The surface this binder covers is a patch of β-strands and adjoining loops on a cyclic nucleotide-binding domain-containing protein from Noviherbaspirillum. The binder, a 65-residue miniprotein, meets it with two helices.

Target sequence: MSPTRQSIAAGNAVFRQGDPTFGLFYLALGHVRLVRLTASGDEVITHNVRPGEFFAEASLSSSSYHCDAVAVCDSDVLVYPANELIEEFRKNPAELWQFTSRLARQVQGLRTRLTLRQIRSARERILQALRLQCDTHGLCRIEGTLKHFAEEIGLTHEALYRALAELERSKAIVRTDNGIVLNQNV

Starting binder: GDEEIRRIALEYARRFGDDLYERLRSGDRELIKEFFSIAFGFSDREFERFVRLFEEFYRELRRRR

This is the structural model for those sequences.
């Protein structure tokens, strides 16, 4: 079984609420937003899908999609037909294990983001988020952009920029070409 | 072939340039390689060819602004 590639232009739907399910998706590039429409027509965002994530995995157990999936910017996805994917998992349990492990990592990431958002201090939230990504020398590599990092931890880009500048001035961090180094001085 | 890789590299430089360039330099390279393997059937060698061509086109497009 081979998934198919689809390019989705900004503003276009990947699927709409109520559509019969046919598969799940992997977001390789871009940004997809999962939204529900209220009775008044307002959009409620249920999830921002990041590159490297699967979405609509409920299609493995549901007969219809429960939200709209809309490309925020030009996006590139892989489409996995649900029935073909289930058949492949039966034939190759190692692939099922890899898929399950990817989903587990997604759940862990969501839980981490929820926990970080409970930390009210922007300074402490940023430090905790960096500690989760540090090597033994205190070097933290932020995946993607600072805008993406801010979104992960629930800060505006402006708030993140301001707090990073304050941390750097206090020498709690040092910015380098390879990432951010946490100052481990006690 | 090589012409196909070149065409895809130009397309991605135009549509996804900034995003893809940053992700290739961060920790996402292996996920990106997996995507091109699945989507276009790239071998490891073909992926490295794609990256070189993509970066060349990306830099050229950025110099024009």
């Amino acid at each position: 079984m081979s998934p198919t590639r689809q390019s989705i232009a900004a503003g276009n739907a990947v699927f709409r609420q109520g559509d019969p399910t046919f598969g799940l998706f992997y977001l390789a590039l871009g940004h997809v937003r999962l939204v529900r429409l209220t009775a008044s027509g307002d959009e409620v965002i249920t999830h921002n899908v990041r590159p490297g994530e699967f979405f609509a995995e409920a299609s493995l157990s549901s007969s219809s999609y429960h939200c709209d999936a809309v490309a925020v910017c030009d996006s590139d996805v892989l489409v996995y037909p649900a029935n073909e994917l289930i058949e492949e998992f039966r034939k190759n349990p190692a692939e099922l294990w890899q898929f399950t492990s990817r989903l587990a990592r997604q759940v862990q990431g969501l839980r981490t983001r929820l926990t970080l958002r409970q930390i009210r201090s922007a300074r402490e939230r940023i430090l905790q988020a960096l500690r989760l990504q540090c090597d033994t020398h205190g070097l933290c590599r932020i995946e993607g952009t600072l805008k993406h990092f801010a979104e992960e931890i629930g800060l505006t880009h402006e708030a993140l920029y301001r707090a990073l500048a304050e941390l750097e001035r206090s020498k709690a961090i040092v910015r380098t070409d390879n990432g951010i180094v946490l100052n481990q001085n006690v | 072939g090589d012409e196909e890789i070149r065409r895809i590299a130009l397309e991605y430089a135009r549509r996804f340039g900034d995003d893809l360039y940053e992700r290739l330099r961060s920790g996402d390279r292996e996920l990106i390689k997996e995507f091109f393997s699945i989507a276009f059937g790239f071998s490891d060698r073909e992926f490295e060819r794609f990256v070189r061509l993509f970066e060349e086109f990306y830099r050229e497009l950025r110099r024009r602004r």

All structures and binding outcomes here are computer predictions, not measurements. Each trial makes one substitution in the binder and is compared with the baseline, the best design so far.

Problem: Glu34, on the binder's second helix, forms a salt bridge with the target's Arg102. What does Glu34→Gly do?

Solution: Predicted binding is about the same, and the baseline stays. Gly34 makes no steady target contact, so the salt bridge appears dispensable, as solvent-exposed ion pairs often are.

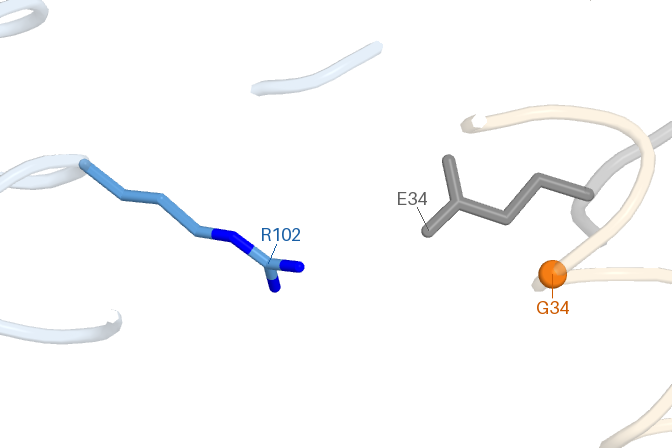
Glu34→Gly near the target's Arg102, with the old side chain in gray, the new residue in orange and target residues in blue. These views use one predicted model apiece and draw its polar contacts as dashes; the text follows the consensus of the predictions, so the two can differ.

Problem: Phe35, on the second helix, rests against the target's Ala28, Asp76 and Leu78. How does Phe35→Arg fare?

Solution: It is predicted to bind far worse and is dropped. The model finds no reliable placement for the binder. Although arginine could pair with Asp76, its charge probably suits Ala28 and Leu78 poorly.

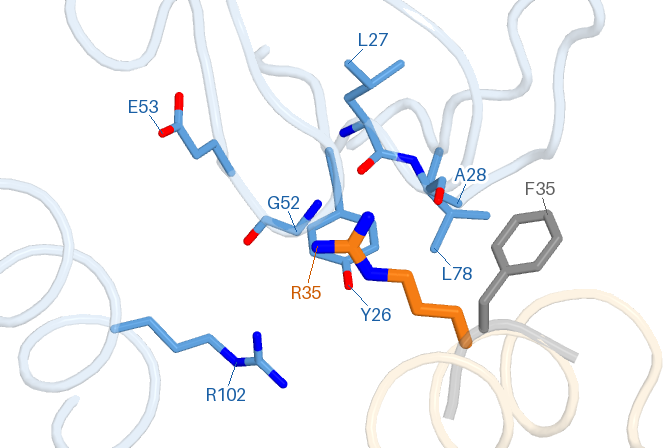
Phe35→Arg, with the target's Tyr26, Ala28, Leu78 and nearby residues.

Problem: Ile38, a turn further along, lies against the target's Pro3 and Leu78. What follows from Ile38→Phe?

Solution: The substitution is predicted to impair binding, so Ile38 stays. The binder's position becomes uncertain. Both side chains are hydrophobic, which suggests that the ring's size or shape is the difficulty.

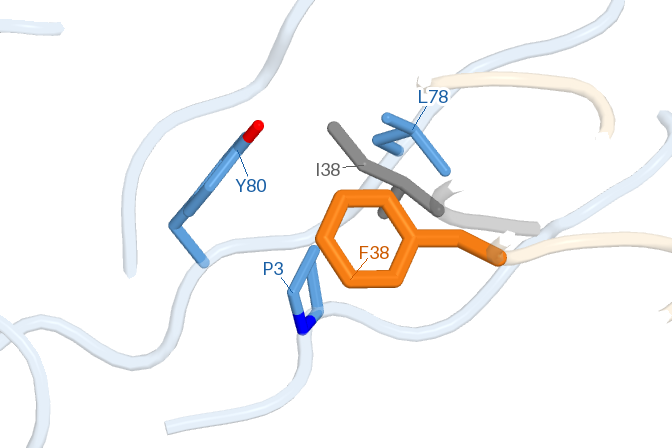
Ile38→Phe, with the target's Pro3, Leu78 and Tyr80.

Problem: Leu31, on the second helix, only grazes the target's Tyr26 and Arg102. What is the effect of Leu31→Ala?

Solution: By the model, this variant is much less likely to bind, and it is set aside. No clear binding arrangement emerges. Such light contacts do not explain the loss, though the position may need a longer side chain.

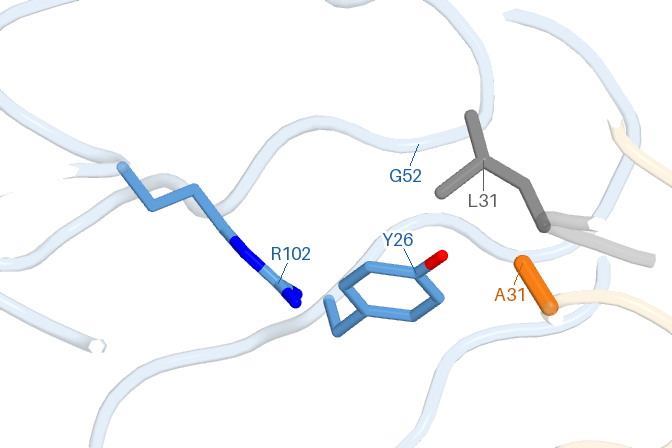
Leu31→Ala, with the target's Tyr26, Gly52 and Arg102.

Problem: Phe40, on the second helix, leans on the target's Arg5. How does Phe40→Glu compare?

Solution: Predicted binding falls sharply, and Phe40 is retained. The model cannot settle on a complex. Glutamate offers a complementary charge, but the ring may matter more, by covering the arginine or supporting the binder's own fold.

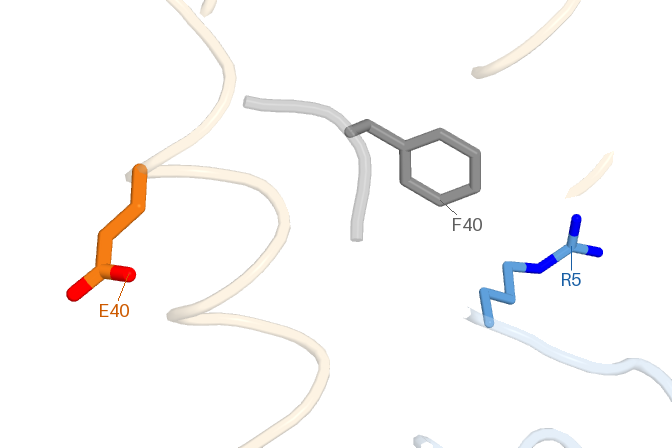
Phe40→Glu beside the target's Arg5.

Problem: Leu31 still brushes the target's Tyr26 and Arg102. What happens with Leu31→Gln?

Solution: The design is predicted to bind far better and becomes the baseline. Gln31 lightly touches the target's Tyr26 and Gly52, too little to account for the gain. Perhaps glutamine keeps the reach that alanine lacks while adding a polar tip suited to the tyrosine hydroxyl.

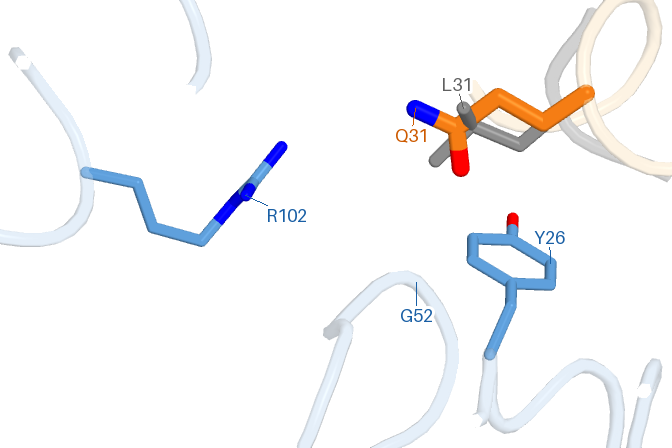
Leu31→Gln, with the target's Tyr26, Gly52 and Arg102.

Problem: Asp19, on the binder's first helix, makes faint contact with the target's Leu29 and Gly30. What comes of Asp19→Tyr?

Solution: It is predicted to impair binding severely and is not kept. The binder has no dependable docking position. A bulky ring may be hard to accommodate so near the target's backbone.

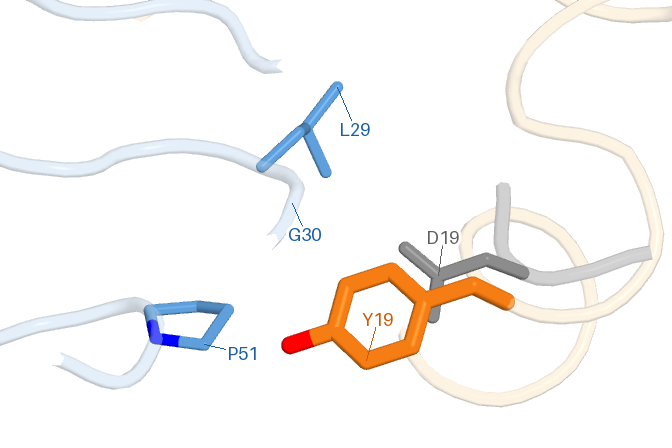
Asp19→Tyr, with the target's Leu29, Gly30 and Pro51.

Problem: Arg23, on the first helix, hydrogen-bonds to the backbone of the target's Ala28 and lies against its Pro51. How does Arg23→Met fare?

Solution: The variant is predicted to bind worse, so Arg23 remains. Met23 touches the target's Leu29 and Pro51 but cannot donate a side-chain hydrogen bond. The nonpolar contact apparently does not repay that loss.

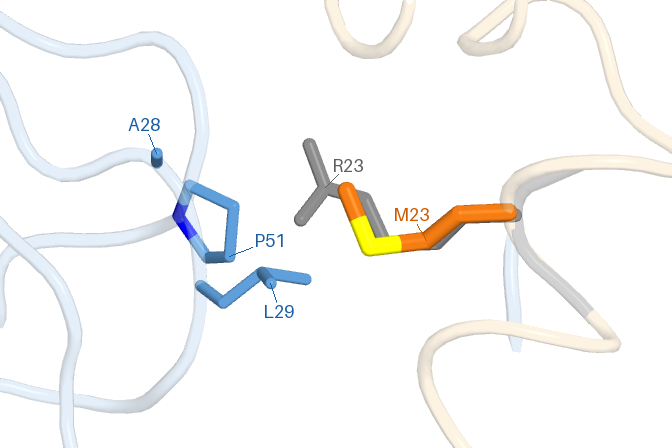
Arg23→Met, with the target's Ala28, Leu29 and Pro51.

Problem: Phe35 sits against the target's Ala28, Asp76 and Leu78. What does Phe35→Glu do?

Solution: Binding becomes far less likely, by the model, and the baseline stands. No trustworthy complex forms. Glutamate would put a negative charge beside Asp76, but since arginine also fares badly, losing the aromatic ring is the likelier shared cause.

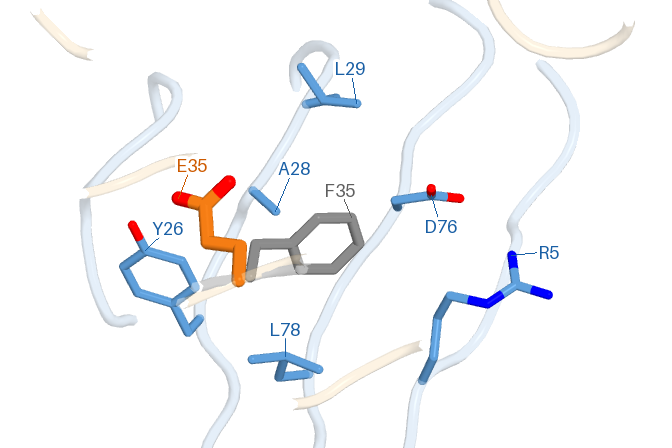
Phe35→Glu, with the target's Ala28, Asp76, Leu78 and nearby residues.

Problem: Ala39, on the second helix, touches the target's Arg5. What is the result of Ala39→Leu?

Solution: This design is predicted to bind much worse and is discarded. Its placement on the target is unresolved. Alanine probably allows a close approach to the strand that leucine obstructs.

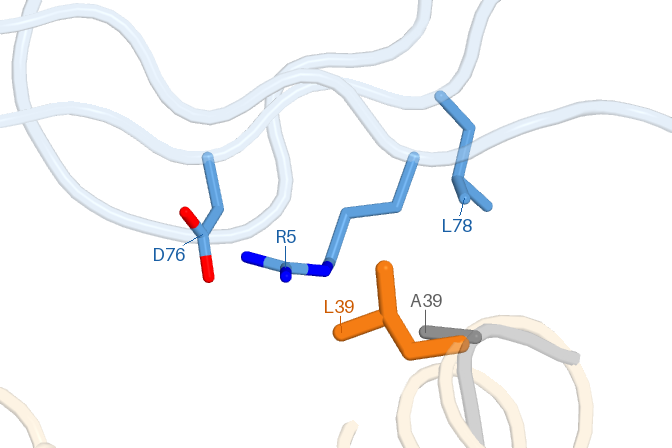
Ala39→Leu, with the target's Arg5, Asp76 and Leu78.

Problem: The ring of Phe35 contacts the target's Ala28, Asp76 and Leu78. How does Phe35→Tyr compare?

Solution: It is predicted to improve binding and joins Gln31 in the baseline. Tyr35 keeps those contacts, reaches the target's Arg5 and hydrogen-bonds to Asp76. The hydroxyl likely adds a polar anchor while the ring preserves the packing.

Elsewhere, the binder's Arg15 gains a salt bridge with the target's Asp76, while losing a hydrogen bond to its Ser7 and packing against its Asp74. The binder's Glu22 also settles against the target's Thr145. These adjustments may contribute.

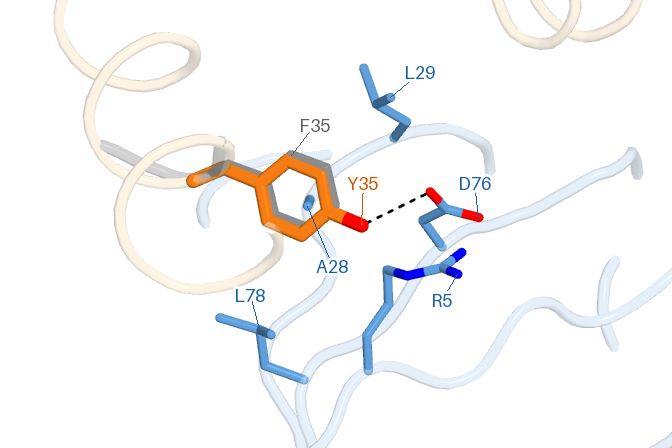
Phe35→Tyr, with the target's Arg5, Ala28, Asp76 and Leu78.

Problem: Tyr35 now contacts the target's Arg5, Ala28, Asp76 and Leu78, with a hydrogen bond to Asp76. What follows from Tyr35→Ile?

Solution: A large loss of binding is predicted, and Tyr35 stays. The binder shifts, placing Ile35 against the target's Tyr26, Ala28, Pro51 and Gly52. The binder's Arg23 loses its hold on Ala28 and Pro51, and new contacts, including a salt bridge from its Glu11 to the target's Arg5, do not seem to compensate. Hydrophobicity alone appears insufficient here without a ring's shape and reach.

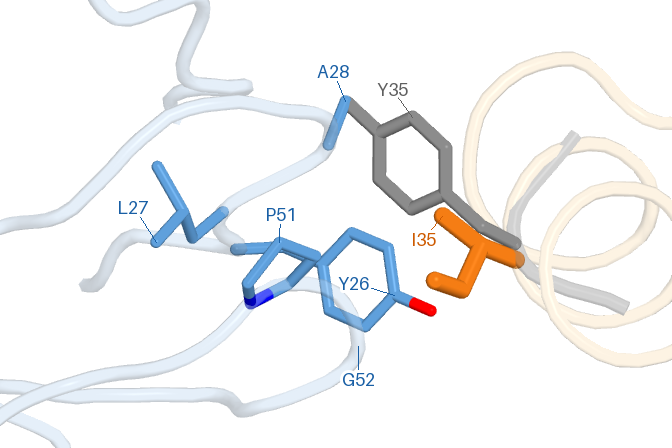
Tyr35→Ile, with the target's Tyr26, Ala28, Pro51 and Gly52.

Problem: Phe16, on the first helix, covers the target's Leu29, Asp74, Ser75 and Asp76. What happens with Phe16→Ser?

Solution: The model rates it less likely to bind, so Phe16 is kept. Ser16 just reaches Asp74, and the binder's Glu22 leaves the target's Thr145. Serine is probably too small to cover this broad patch.

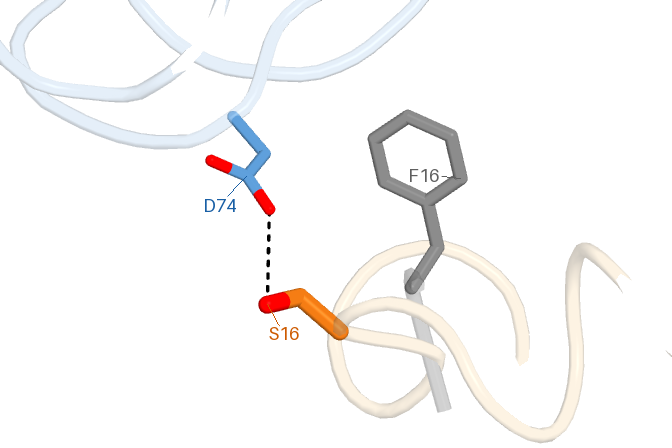
Phe16→Ser beside the target's Asp74.

Problem: In the current baseline, Asp19 skims the target's Thr145 and His148. What is the effect of Asp19→Gln?

Solution: Predicted binding is essentially unchanged, and Asp19 stays. Gln19 hydrogen-bonds to the backbone of the target's Gly30, and the binder's Leu20 closes on the target's Leu29. However, Glu22 loses contact with the target's Thr145, and Tyr35 no longer packs against its Asp76. These changes may cancel, with flexible glutamine fitting where tyrosine seemingly cannot.

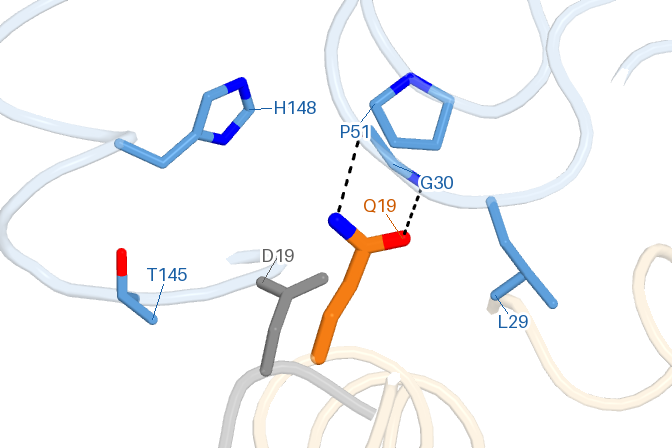
Asp19→Gln, with the target's Leu29, Gly30, Thr145 and His148.

Problem: Leu20, on the first helix, is in slight contact with the target's Leu29. How does Leu20→Tyr fare?

Solution: It is predicted to impair binding greatly and is left out. The model offers no convincing bound position. The old contact explains little, but the larger ring may crowd the interface or disturb the binder's helices.

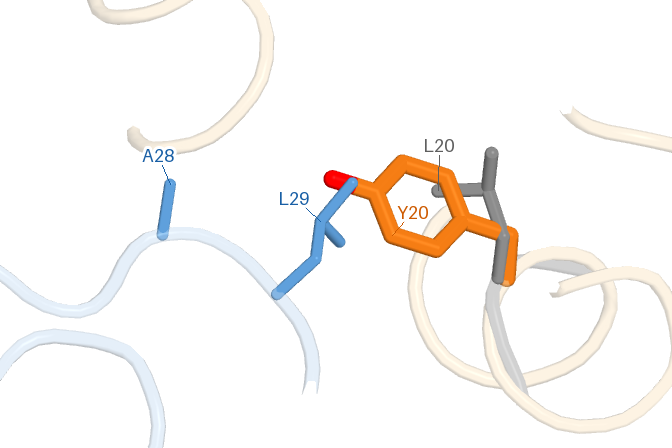
Leu20→Tyr, with the target's Ala28 and Leu29.

The best design overall carries Leu31→Gln and Phe35→Tyr and is predicted to bind far better than the starting binder. Its interface is confidently modelled, and in this structure Gln31 hydrogen-bonds to the target's Tyr26.

Final binder: GDEEIRRIALEYARRFGDDLYERLRSGDREQIKEYFSIAFGFSDREFERFVRLFEEFYRELRRRR

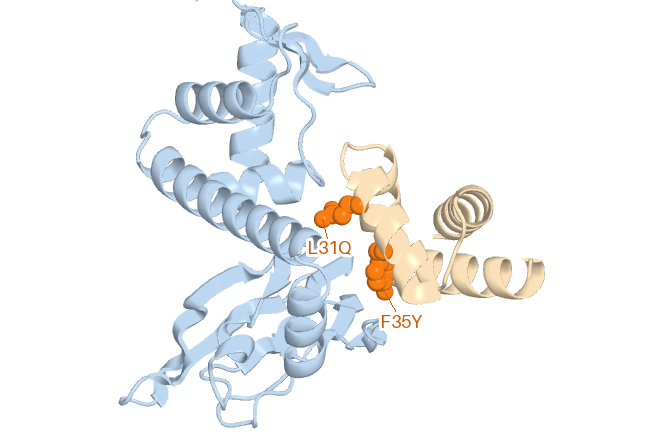
The whole final complex, with the target in pale blue, the binder in pale orange and the side chains that differ from the start as orange spheres.

On this target, the predictions favor aromatic rings over the strands, with well-placed hydrogen bonds around them. Binder position 35 prefers tyrosine, which covers the target's Ala28 and Leu78 and bonds to its Asp76. Phe16 suits the patch around the target's Leu29, and Phe40 suits its Arg5. Glutamine is preferred at position 31, and arginine at 23, where it reaches the target's backbone. The binder's Tyr12 and Arg15 also engage the target's Asp76, though neither is tested by substitution.

The predictions argue against charged or nonaromatic replacements at position 35, glutamate at 40, and small residues at 16 or 31. They also discourage added bulk, in the form of tyrosine at 19 or 20, phenylalanine in place of Ile38, or leucine in place of Ala39. Position 19 tolerates aspartate or glutamine, and the salt bridge from position 34 appears optional.